# Substitutions in a minibinder against ribosomal protein bS6

The target is small ribosomal subunit protein bS6 from Myxococcia.

Target sequence: MSEALGKLREYETIVVLLPDVGDDVAQGAIDRVREVLAKKEAELLREERWGKRKLAFEVKKQNRGNYVLFHYVGLVGVVEELERTLRNMEVVIRFLTTVHGEVKDIQARRAEVEKLERERAAHRAKAEAERREREERESARGHDDDRRGRGDDDGDDEDDLRGAASGA

Starting minibinder: GKIKIKEIQVRDPETGEWVPVTLEIDLDKLDEDGFPKVTVYVEGAPKDYLILLIKKASRYALVL

Predicted complex (target, then binder):
Amino acid sequence: MSEALGKLREYETIVVLLPDVGDDVAQGAIDRVREVLAKKEAELLREERWGKRKLAFEVKKQNRGNYVLFHYVGLVGVVEELERTLRNMEVVIRFLTTVHGEVKDIQARRAEVEKLERERAAHRAKAEAERREREERESARGHDDDRRGRGDDDGDDEDDLRGAASGA
Amino acid sequence: GKIKIKEIQVRDPETGEWVPVTLEIDLDKLDEDGFPKVTVYVEGAPKDYLILLIKKASRYALVL
């Protein structure tokens, strides 16, 4: 296999966008990140939108932010250029990069990342199945009409974090 | 339980230096967003940018 031509390192950069920008502005910021990564010949492994979340402390008078995670592999200089670009973007209120080590085989790492994402999905599916099983055991007490649509057990709405949408 | 993650490097966005940190994740305590609580150990005073590291680690703690 070829010798190291420059060390490829694995990074994750979290970008926090202003909470009240429209989807087109948020997508524009994401596109700018992808453009910088492509220009620096970085390999984007994963992009996650976490949605609007509370901040532990206020940042630029905001206590919420719209989080996006970028997971990528690149050569020396990619992080510097990305962070320079992020700093110049008005919509970006904060960012942070971590390094996860050297990558010698991008395709092997991509396959690993895909495996981890499948395991995460399986873990969620198992947790969902266990939740349904608990609900069935509780229903087996057999003394209620079982108003499943009434929401007395309101854990079913926990994945909806669109409170900011109602505020927008 | 608690999980300790050592030898994480975080980029200081002002100086461009990589700063070593250690995370401690307490799976039994929750932060303001309902994720496991994370404490960051650094040499010197904490910096504002470490808040994002805490948020990232707490979100992914359940896959550890």
């Amino acid at each position: 296999m070829s010798e190291a031509l420059g060390k490829l390192r694995e990074y994750e950069t979290i970008v926090v966008l202003l909470p009240d920008v429209g989807d087109d502005v948020a997508q524009g910021a994401i596109d700018r990140v992808r453009e910088v990564l492509a220009k620096k010949e970085a390999e984007l492994l994963r992009e996650e939108r976490w949605g609007k979340r509370k901040l532990a402390f206020e940042v630029k008078k905001q206590n919420r932010g719209n989080y996006v995670l970028f997971h990528y592999v690149g050569l020396v200089g990619v992080v510097e250029e990305l962070e320079r670009t992020l700093r110049n973007m008005e919509v970006v209120i904060r960012f942070l990069t971590t390094v996860h080590g050297e990558v010698k085989d991008i395709q092997a790492r991509r396959a690993e990342v895909e495996k981890l994402e499948r395991e995460r999905a399986a873990h969620r599916a198992k947790a969902e199945a266990e939740r349904r099983e608990r609900e069935e055991r509780e229903s087996a007490r057999g003394h209620d009409d079982d108003r499943r649509g009434r929401g007395d057990d309101d854990g079913d709405d926990e994945d909806d974090l669109r409170g900011a949408a109602s505020g927008a | 339980g608690k999980i300790k993650i050592k030898e994480i490097q975080v980029r200081d966005p002002e100086t461009g230096e990589w700063v070593p940190v250690t995370l401690e994740i307490d799976l039994d305590k929750l932060d303001e967003d309902g994720f496991p609580k994370v404490t960051v150990y650094v040499e010197g005073a904490p910096k504002d940018y470490l808040i994002l590291l805490i948020k990232k680690a707490s979100r992914y703690a359940l896959v550890l």

All structures and effects on binding described here are computed, and none has been checked by experiment.

1. Pro13Tyr + Glu32Ser + Lys56Gln. Binder Pro13 lies against target Phe95 and accepts a backbone hydrogen bond from Arg87, while binder Glu32 only grazes the target. Binder Lys56 pairs with target Glu12, hydrogen-bonds to Thr98 and His100, and touches Ile14, Trp50 and Leu69. The combination is predicted to be tolerated, and the starting design remains the running best. The binder docks differently, with Tyr13 against target Arg87 and Phe95, and Gln56 beside target Leu55, Ala56 and Phe57. These new contacts may offset the lost ones.

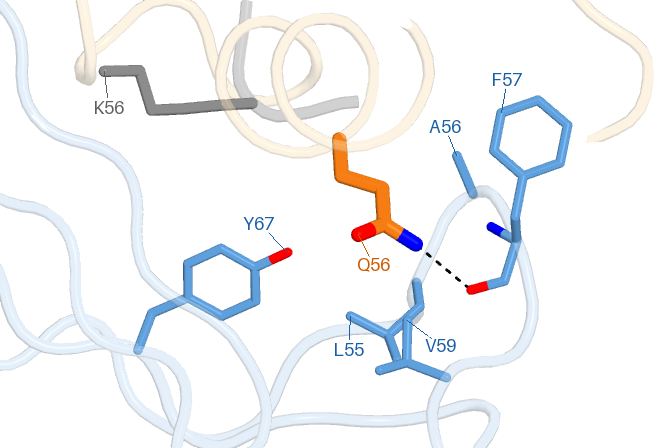
Lys56Gln near target Leu55, Ala56 and Phe57, with the old binder laid onto the new pose; old side chains are gray, new ones orange and target residues blue. Only one of the repeated predictions is pictured each time, with dashes for its possible hydrogen bonds; the text follows the consensus of the predictions, so the two can differ.

2. Arg11Leu. Binder Arg11 pairs its backbone with target Thr97, rests against Val79 and forms a salt bridge with Glu83. Computed binding goes down sharply, and the substitution is dropped. The variant cannot be placed reliably on the target. Leucine could still make the backbone bonds, so the likely loss is arginine's reach and charge.

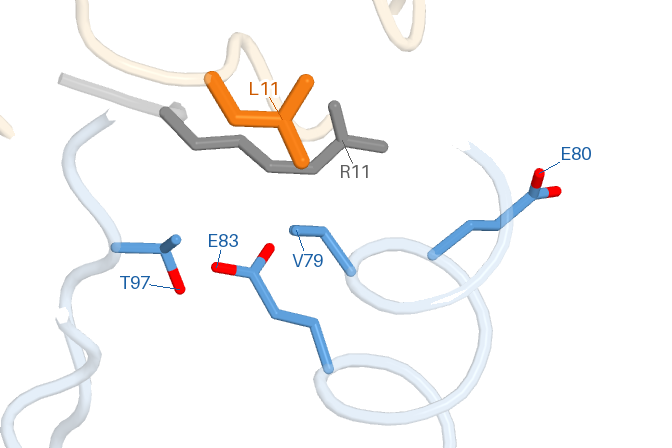
Arg11Leu with target Val79, Glu80, Glu83 and Thr97.

3. Tyr49Phe. Binder Tyr49, in a loop, leans on target Leu96. This substitution is predicted to be tolerated, leaving the running best unchanged. Phe49 keeps the contact through a shift in pose, suggesting that the ring serves here without its hydroxyl.

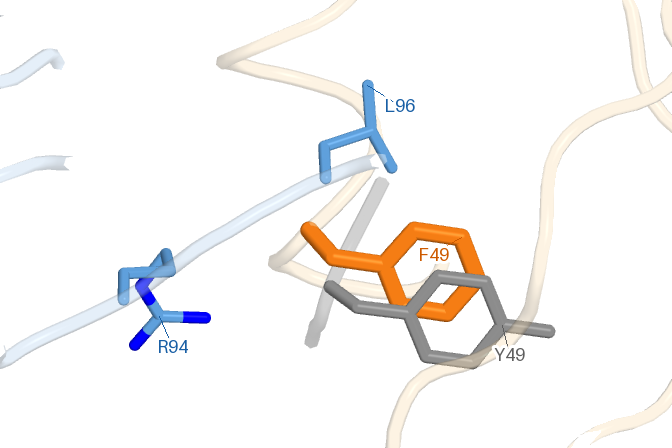
Tyr49Phe with target Arg94 and Leu96.

4. Asp33Trp + Asp48Tyr + Tyr60Trp. The two binder aspartates make only glancing contacts. Binder Tyr60 hydrogen-bonds to target Arg46 and Glu48 and lies against Trp50, Leu69 and Arg120. The set is predicted to be damaging and is discarded. No dependable pose emerges. Losing the tyrosine hydroxyl or crowding its site could be responsible, but so could either new aromatic residue in the loops.

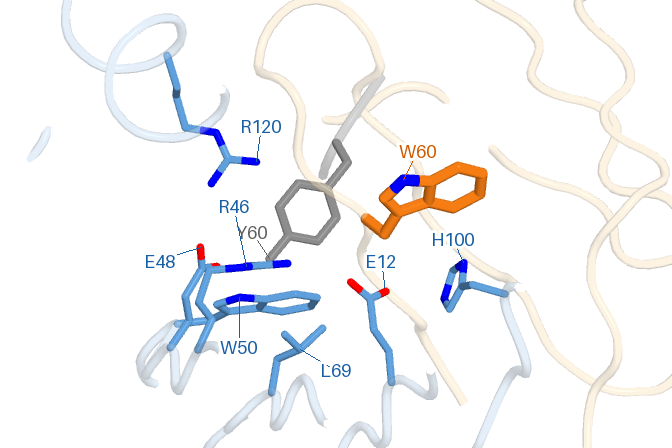
Tyr60Trp near target Arg46, Glu48, Trp50 and Arg120, with the variant laid onto the earlier design's pose.

5. Arg59Leu. Binder Arg59, on the helix, touches target Trp50 and sits near the like charge of target Arg53. Computed binding holds level, so the running best keeps arginine. Leu59 also meets Trp50, which suggests that nonpolar contact is what this position contributes. Removing the apparent repulsion brings no clear benefit.

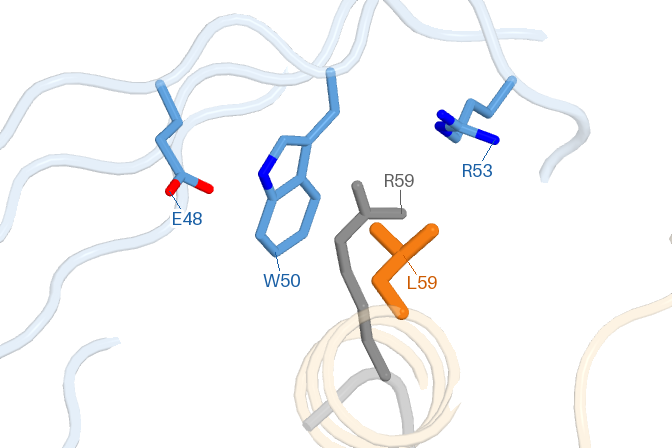
Arg59Leu with target Glu48, Trp50 and Arg53.

6. Gly44Asn + Leu52Pro + Lys56Arg. Binder Gly44 has no lasting contact, Leu52 nestles among target Val16, Tyr67, Arg94, Phe95 and Leu96, and Lys56 bridges to target Glu12. Computed binding goes down, and the variant is set aside. Pro52 moves over to target Ala56 and Phe57, while Arg56 hydrogen-bonds to target Tyr67 and the Lys54 backbone. Both original sites are abandoned. Proline may distort the helix, though its effect is not isolated.

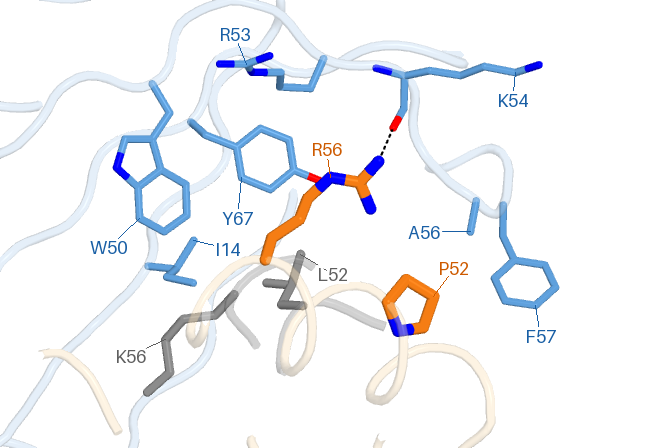
Lys56Arg and Leu52Pro with target Lys54, Ala56, Phe57 and Tyr67.

7. Glu43Asp + Ile51Ser + Leu52Asn. Binder Glu43 makes no regular contact, Ile51 rests on target Ala56 and Phe57, and Leu52 covers the patch around target Val16 and Leu96. Together the substitutions are predicted to be damaging, and none is kept. The model finds no convincing placement. Two nonpolar helix residues have become small and polar, probably a poor match for this largely hydrophobic surface.

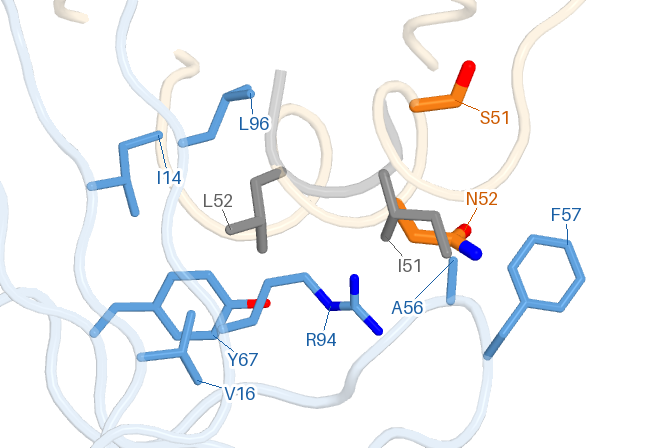
Leu52Asn and Ile51Ser near target Val16, Phe57, Tyr67 and Leu96, with the variant laid onto the earlier design's pose.

8. Tyr49Lys + Leu52Ala + Lys55Gln. Binder Tyr49 and Leu52 share target Leu96, while binder Lys55 touches target Tyr67 and hydrogen-bonds to the Lys54 backbone. Here computed binding goes down, and the running best stands. The docking becomes uncertain. Stripping two hydrophobic partners from Leu96 is a plausible cause, although Gln55 may contribute.

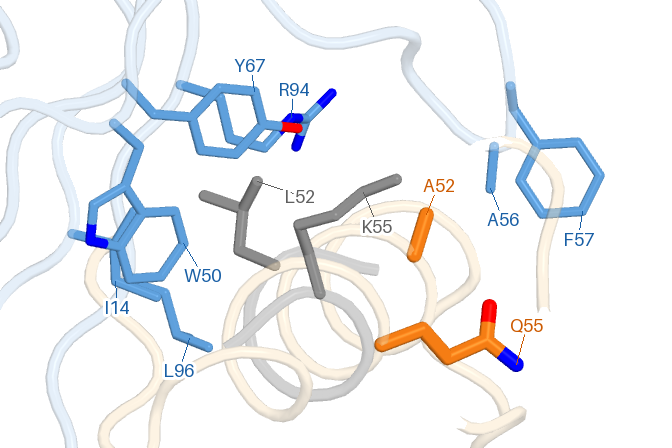
Leu52Ala and Lys55Gln near target Ile14, Tyr67 and Leu96, with the variant laid onto the earlier design's pose.

9. Tyr49Arg + Leu53Met + Arg59Lys. Binder Tyr49 contacts target Leu96, binder Leu53 just brushes Leu96 and Thr98, and binder Arg59 lies on target Trp50. The variant is predicted to be damaging and is not retained. Met53 reaches target Ile14 and Leu96, but Arg49 leaves Leu96, Lys59 finds no stable partner, and binder Leu52 loses target Val16, Tyr67 and Arg94. The methionine's added contacts apparently do not cover these losses.

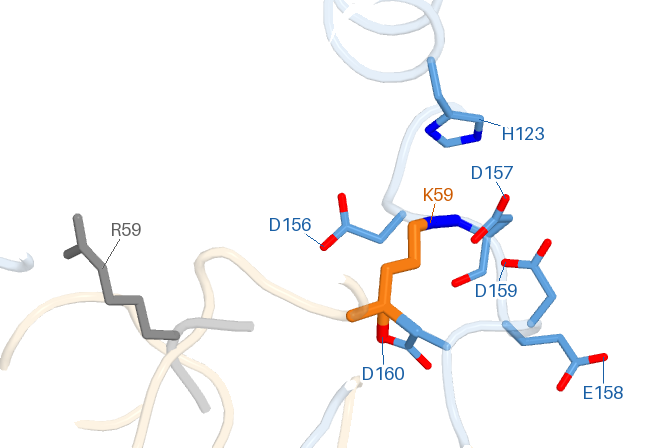
Arg59Lys with target His123 and the stretch from Asp156 to Asp160, with the old binder laid onto the new pose.

10. Pro13Lys. Binder Pro13 follows the first strand and meets target Arg87 and Phe95. With lysine, computed binding goes down, so proline stays. No pose can be trusted. Since tyrosine was accommodated in variant 1, albeit with other changes, the trouble may be positive charge near Arg87 or the lack of a ring to set against Phe95.

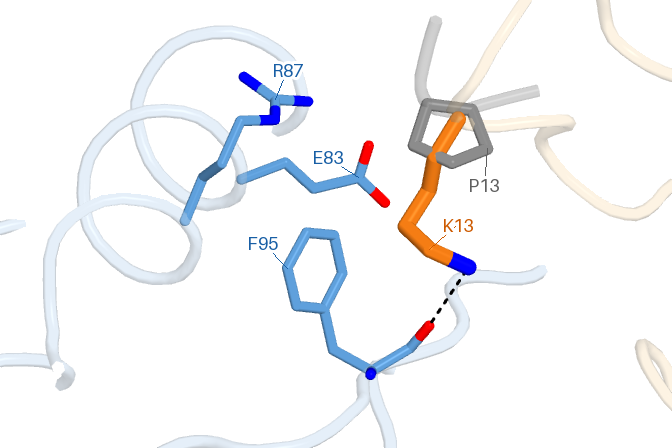
Pro13Lys with target Glu83, Arg87 and Phe95.

11. Tyr49Gln. Binder Tyr49 has target Leu96 as its one steady partner. The substitution is predicted to be damaging and is left behind. Gln49 only skims target Phe57 and Arg94, and binder Leu52 again slips away from target Val16, Tyr67 and Arg94. Taken with the phenylalanine result, this suggests that an aromatic ring at 49 helps seat the adjoining helix.

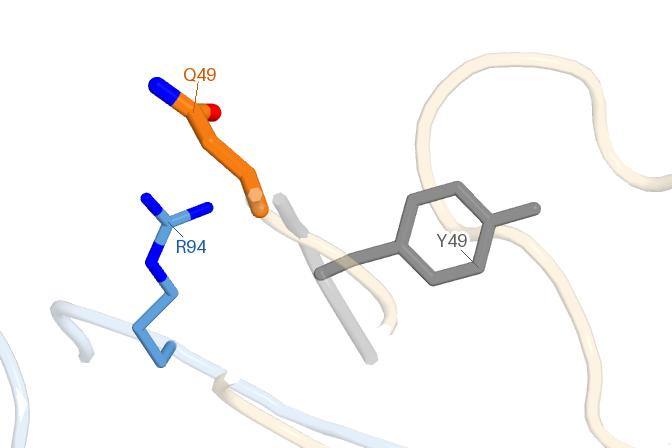
Tyr49Gln beside target Arg94, with the old binder laid onto the new pose.

12. Lys47Pro. Binder Lys47 sits in the loop before the helix, with no persistent target contact. Computed binding goes up, and this variant becomes the running best. Pro47 does not engage the target either. The pose shifts, so that binder Leu62 gains target His123, binder Lys55 loses target Tyr67, and binder Lys56 loses target Trp50. These exchanges do not explain the gain, but proline may stiffen the loop in a useful conformation.

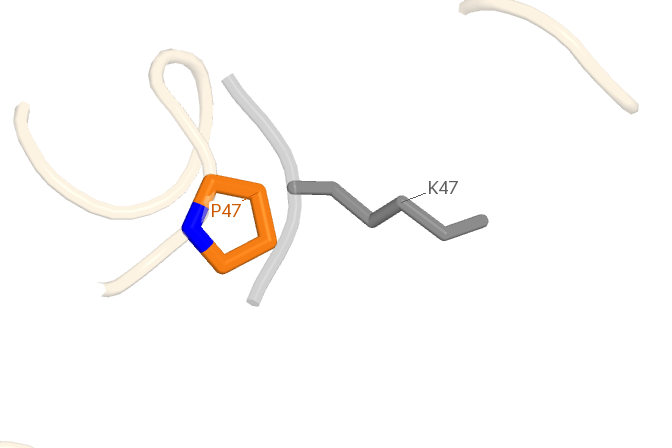
Lys47Pro, with no target residue close enough to be drawn.

13. Tyr49Phe + Ile51Glu + Lys56Ala. In the running best, binder Tyr49 touches target Leu96, Ile51 now has no regular partner, and Lys56 still bonds to target Glu12, Thr98 and His100. This combination is predicted to be damaging and is not adopted. Phe49 keeps Leu96, Glu51 hydrogen-bonds to the backbone of target Ala56, and binder Ala56 reaches only target Ile14. Binder Ile8 and Val10 gain target His100 and Thr98, but binder Leu52 and Val63 lose target Phe95 and Arg120. With gains and losses mixed, the cause is unclear.

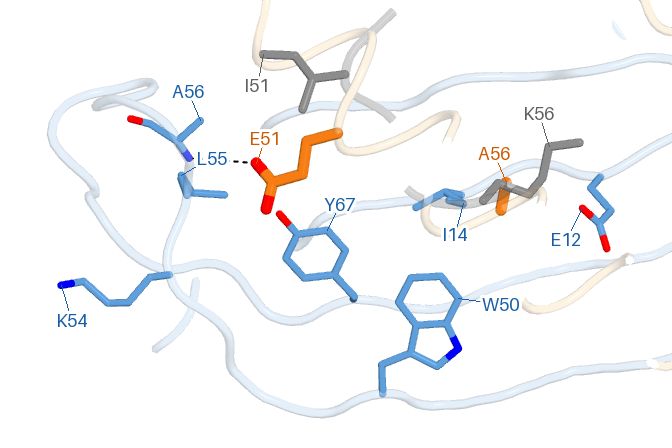
Lys56Ala and Ile51Glu with target Glu12, Ile14, Trp50 and Ala56.

14. Tyr49Phe + Ile51Glu + Leu62Ala. Binder Tyr49 rests on target Leu96, Ile51 is unengaged, and Leu62 meets target His123. Computed binding goes down, leaving the Lys47Pro design as the running best. Phe49 holds Leu96 and Glu51 forms a salt bridge with target Arg94, but Ala62 loses His123 and binder Tyr60 leaves target Glu48 and Trp50. Looser contact at the helix's far end may outweigh the new ion pair.

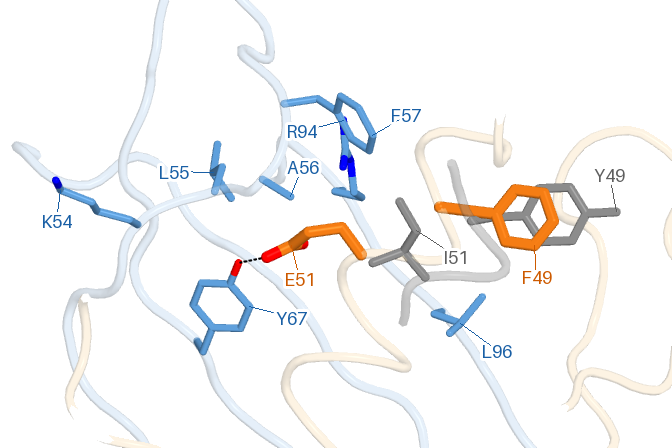
Ile51Glu and Tyr49Phe with target Ala56, Phe57, Arg94 and Leu96.

15. Ile5Thr + Ile51Glu + Lys56Ala. Neither binder Ile5, in the first strand, nor Ile51 has a steady target partner, whereas Lys56 bonds to target Glu12, Thr98 and His100. The set is predicted to be advantageous, and all three enter the running best. Thr5 stays clear of the target, Glu51 touches target Ala56, and binder Ala56 makes only faint contact. Binder Lys6 and Ile8 now engage target His100, and binder Val10 meets Thr98, so removing the lysine may let the strand settle closer. Yet variant 13 shares two of these substitutions and similar strand contacts. The difference lies in having Thr5, keeping Tyr49, or both, and the contacts do not settle which.

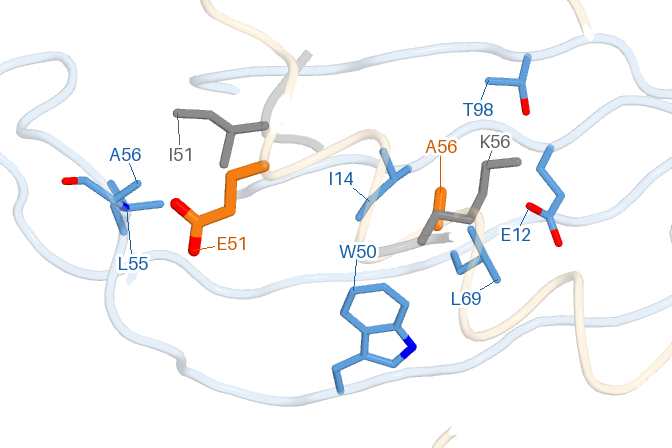
Lys56Ala and Ile51Glu with target Glu12, Trp50, Ala56 and Leu69.

16. Leu53Glu + Lys55Glu + Leu64Trp. Binder Leu53 lightly touches target Leu96 and Thr98, Lys55 lies against target Trp50, and the Leu64 backbone hydrogen-bonds to target Arg120. Computed binding goes down steeply, and the variant is rejected. Glu53 pairs with target Arg94, but Glu55 and Trp64 make no lasting contacts, and binder Lys6 and Ile8 lose target His100. Two added carboxylates near hydrophobic target surface may unseat the helix, though the tryptophan could share the blame.

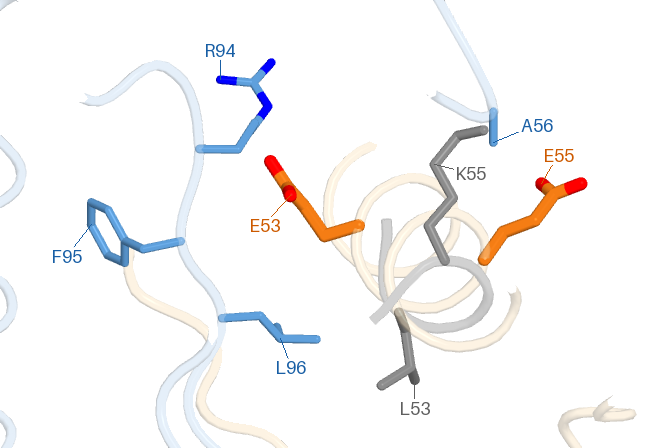
Lys55Glu and Leu53Glu near target Ala56, Arg94, Phe95 and Leu96, with the old binder laid onto the new pose.

17. Leu52Met. Binder Leu52 now contacts target Ile14, Tyr67, Arg94 and Leu96. Methionine is predicted to be tolerated, and the running best keeps leucine. Met52 gives up Tyr67 but adds Val16 and Phe95, consistent with a patch that accepts either sizeable nonpolar side chain.

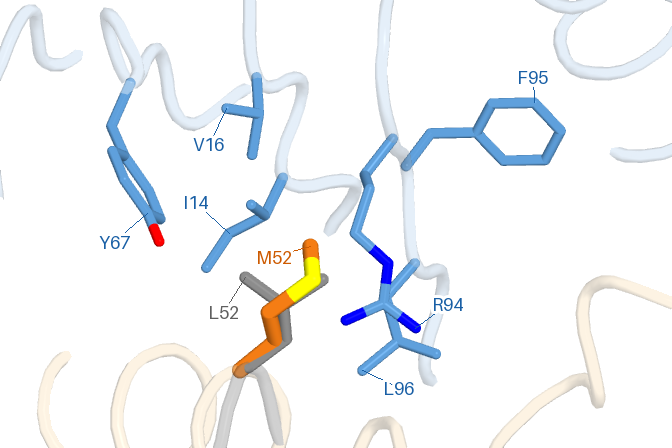
Leu52Met with target Ile14, Val16, Tyr67, Arg94, Phe95 and Leu96.

The best design overall is variant 15, carrying Ile5Thr + Lys47Pro + Ile51Glu + Lys56Ala. It has a confidently modeled interface, and its predicted binding is far better than that of the starting design.

Final minibinder: GKIKTKEIQVRDPETGEWVPVTLEIDLDKLDEDGFPKVTVYVEGAPPDYLELLIKAASRYALVL

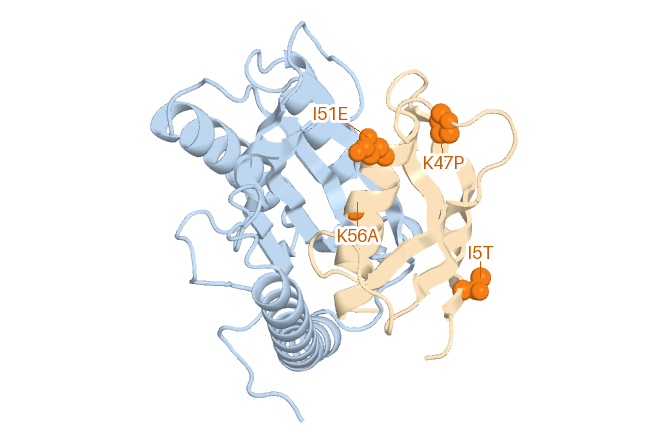
The whole final complex, with the target pale blue, the binder pale orange and the side chains that differ from the start as orange spheres.

The predictions favor a binder that pairs a strand with the target's Thr97 to Val99 edge and lays a helix across the neighboring sheet. On the strand, binder Gln9 and Arg11 supply backbone bonds, with Ile8, Val10 and nearby Trp18 adding nonpolar contact. Arg11, opposite target Glu83, has the strongest support from a single substitution. The patch around target Ile14 and Leu96 favors an aromatic ring at binder position 49 and leucine or methionine at 52. Target Trp50 is covered by binder Lys55 and Arg59, and leucine served equally at 59 in the starting design. Binder Tyr60 ends up against target Glu12 and His100, and the last residues make backbone bonds to target Arg109 and Arg120.

Away from direct contact, proline is favored at binder position 47. Lys56 is dispensable despite its many contacts, but Ala56 and Glu51 are favored only alongside Thr5 and Tyr49. The models argue against leucine at 11, lysine at 13, and glutamine at 49. Less certainly, because these came in combinations, they disfavor positive charge at 49, small or polar residues or proline at 52, and glutamates at 53 and 55. A new salt bridge to target Arg94 was not enough to improve predicted binding when other contacts were lost with it.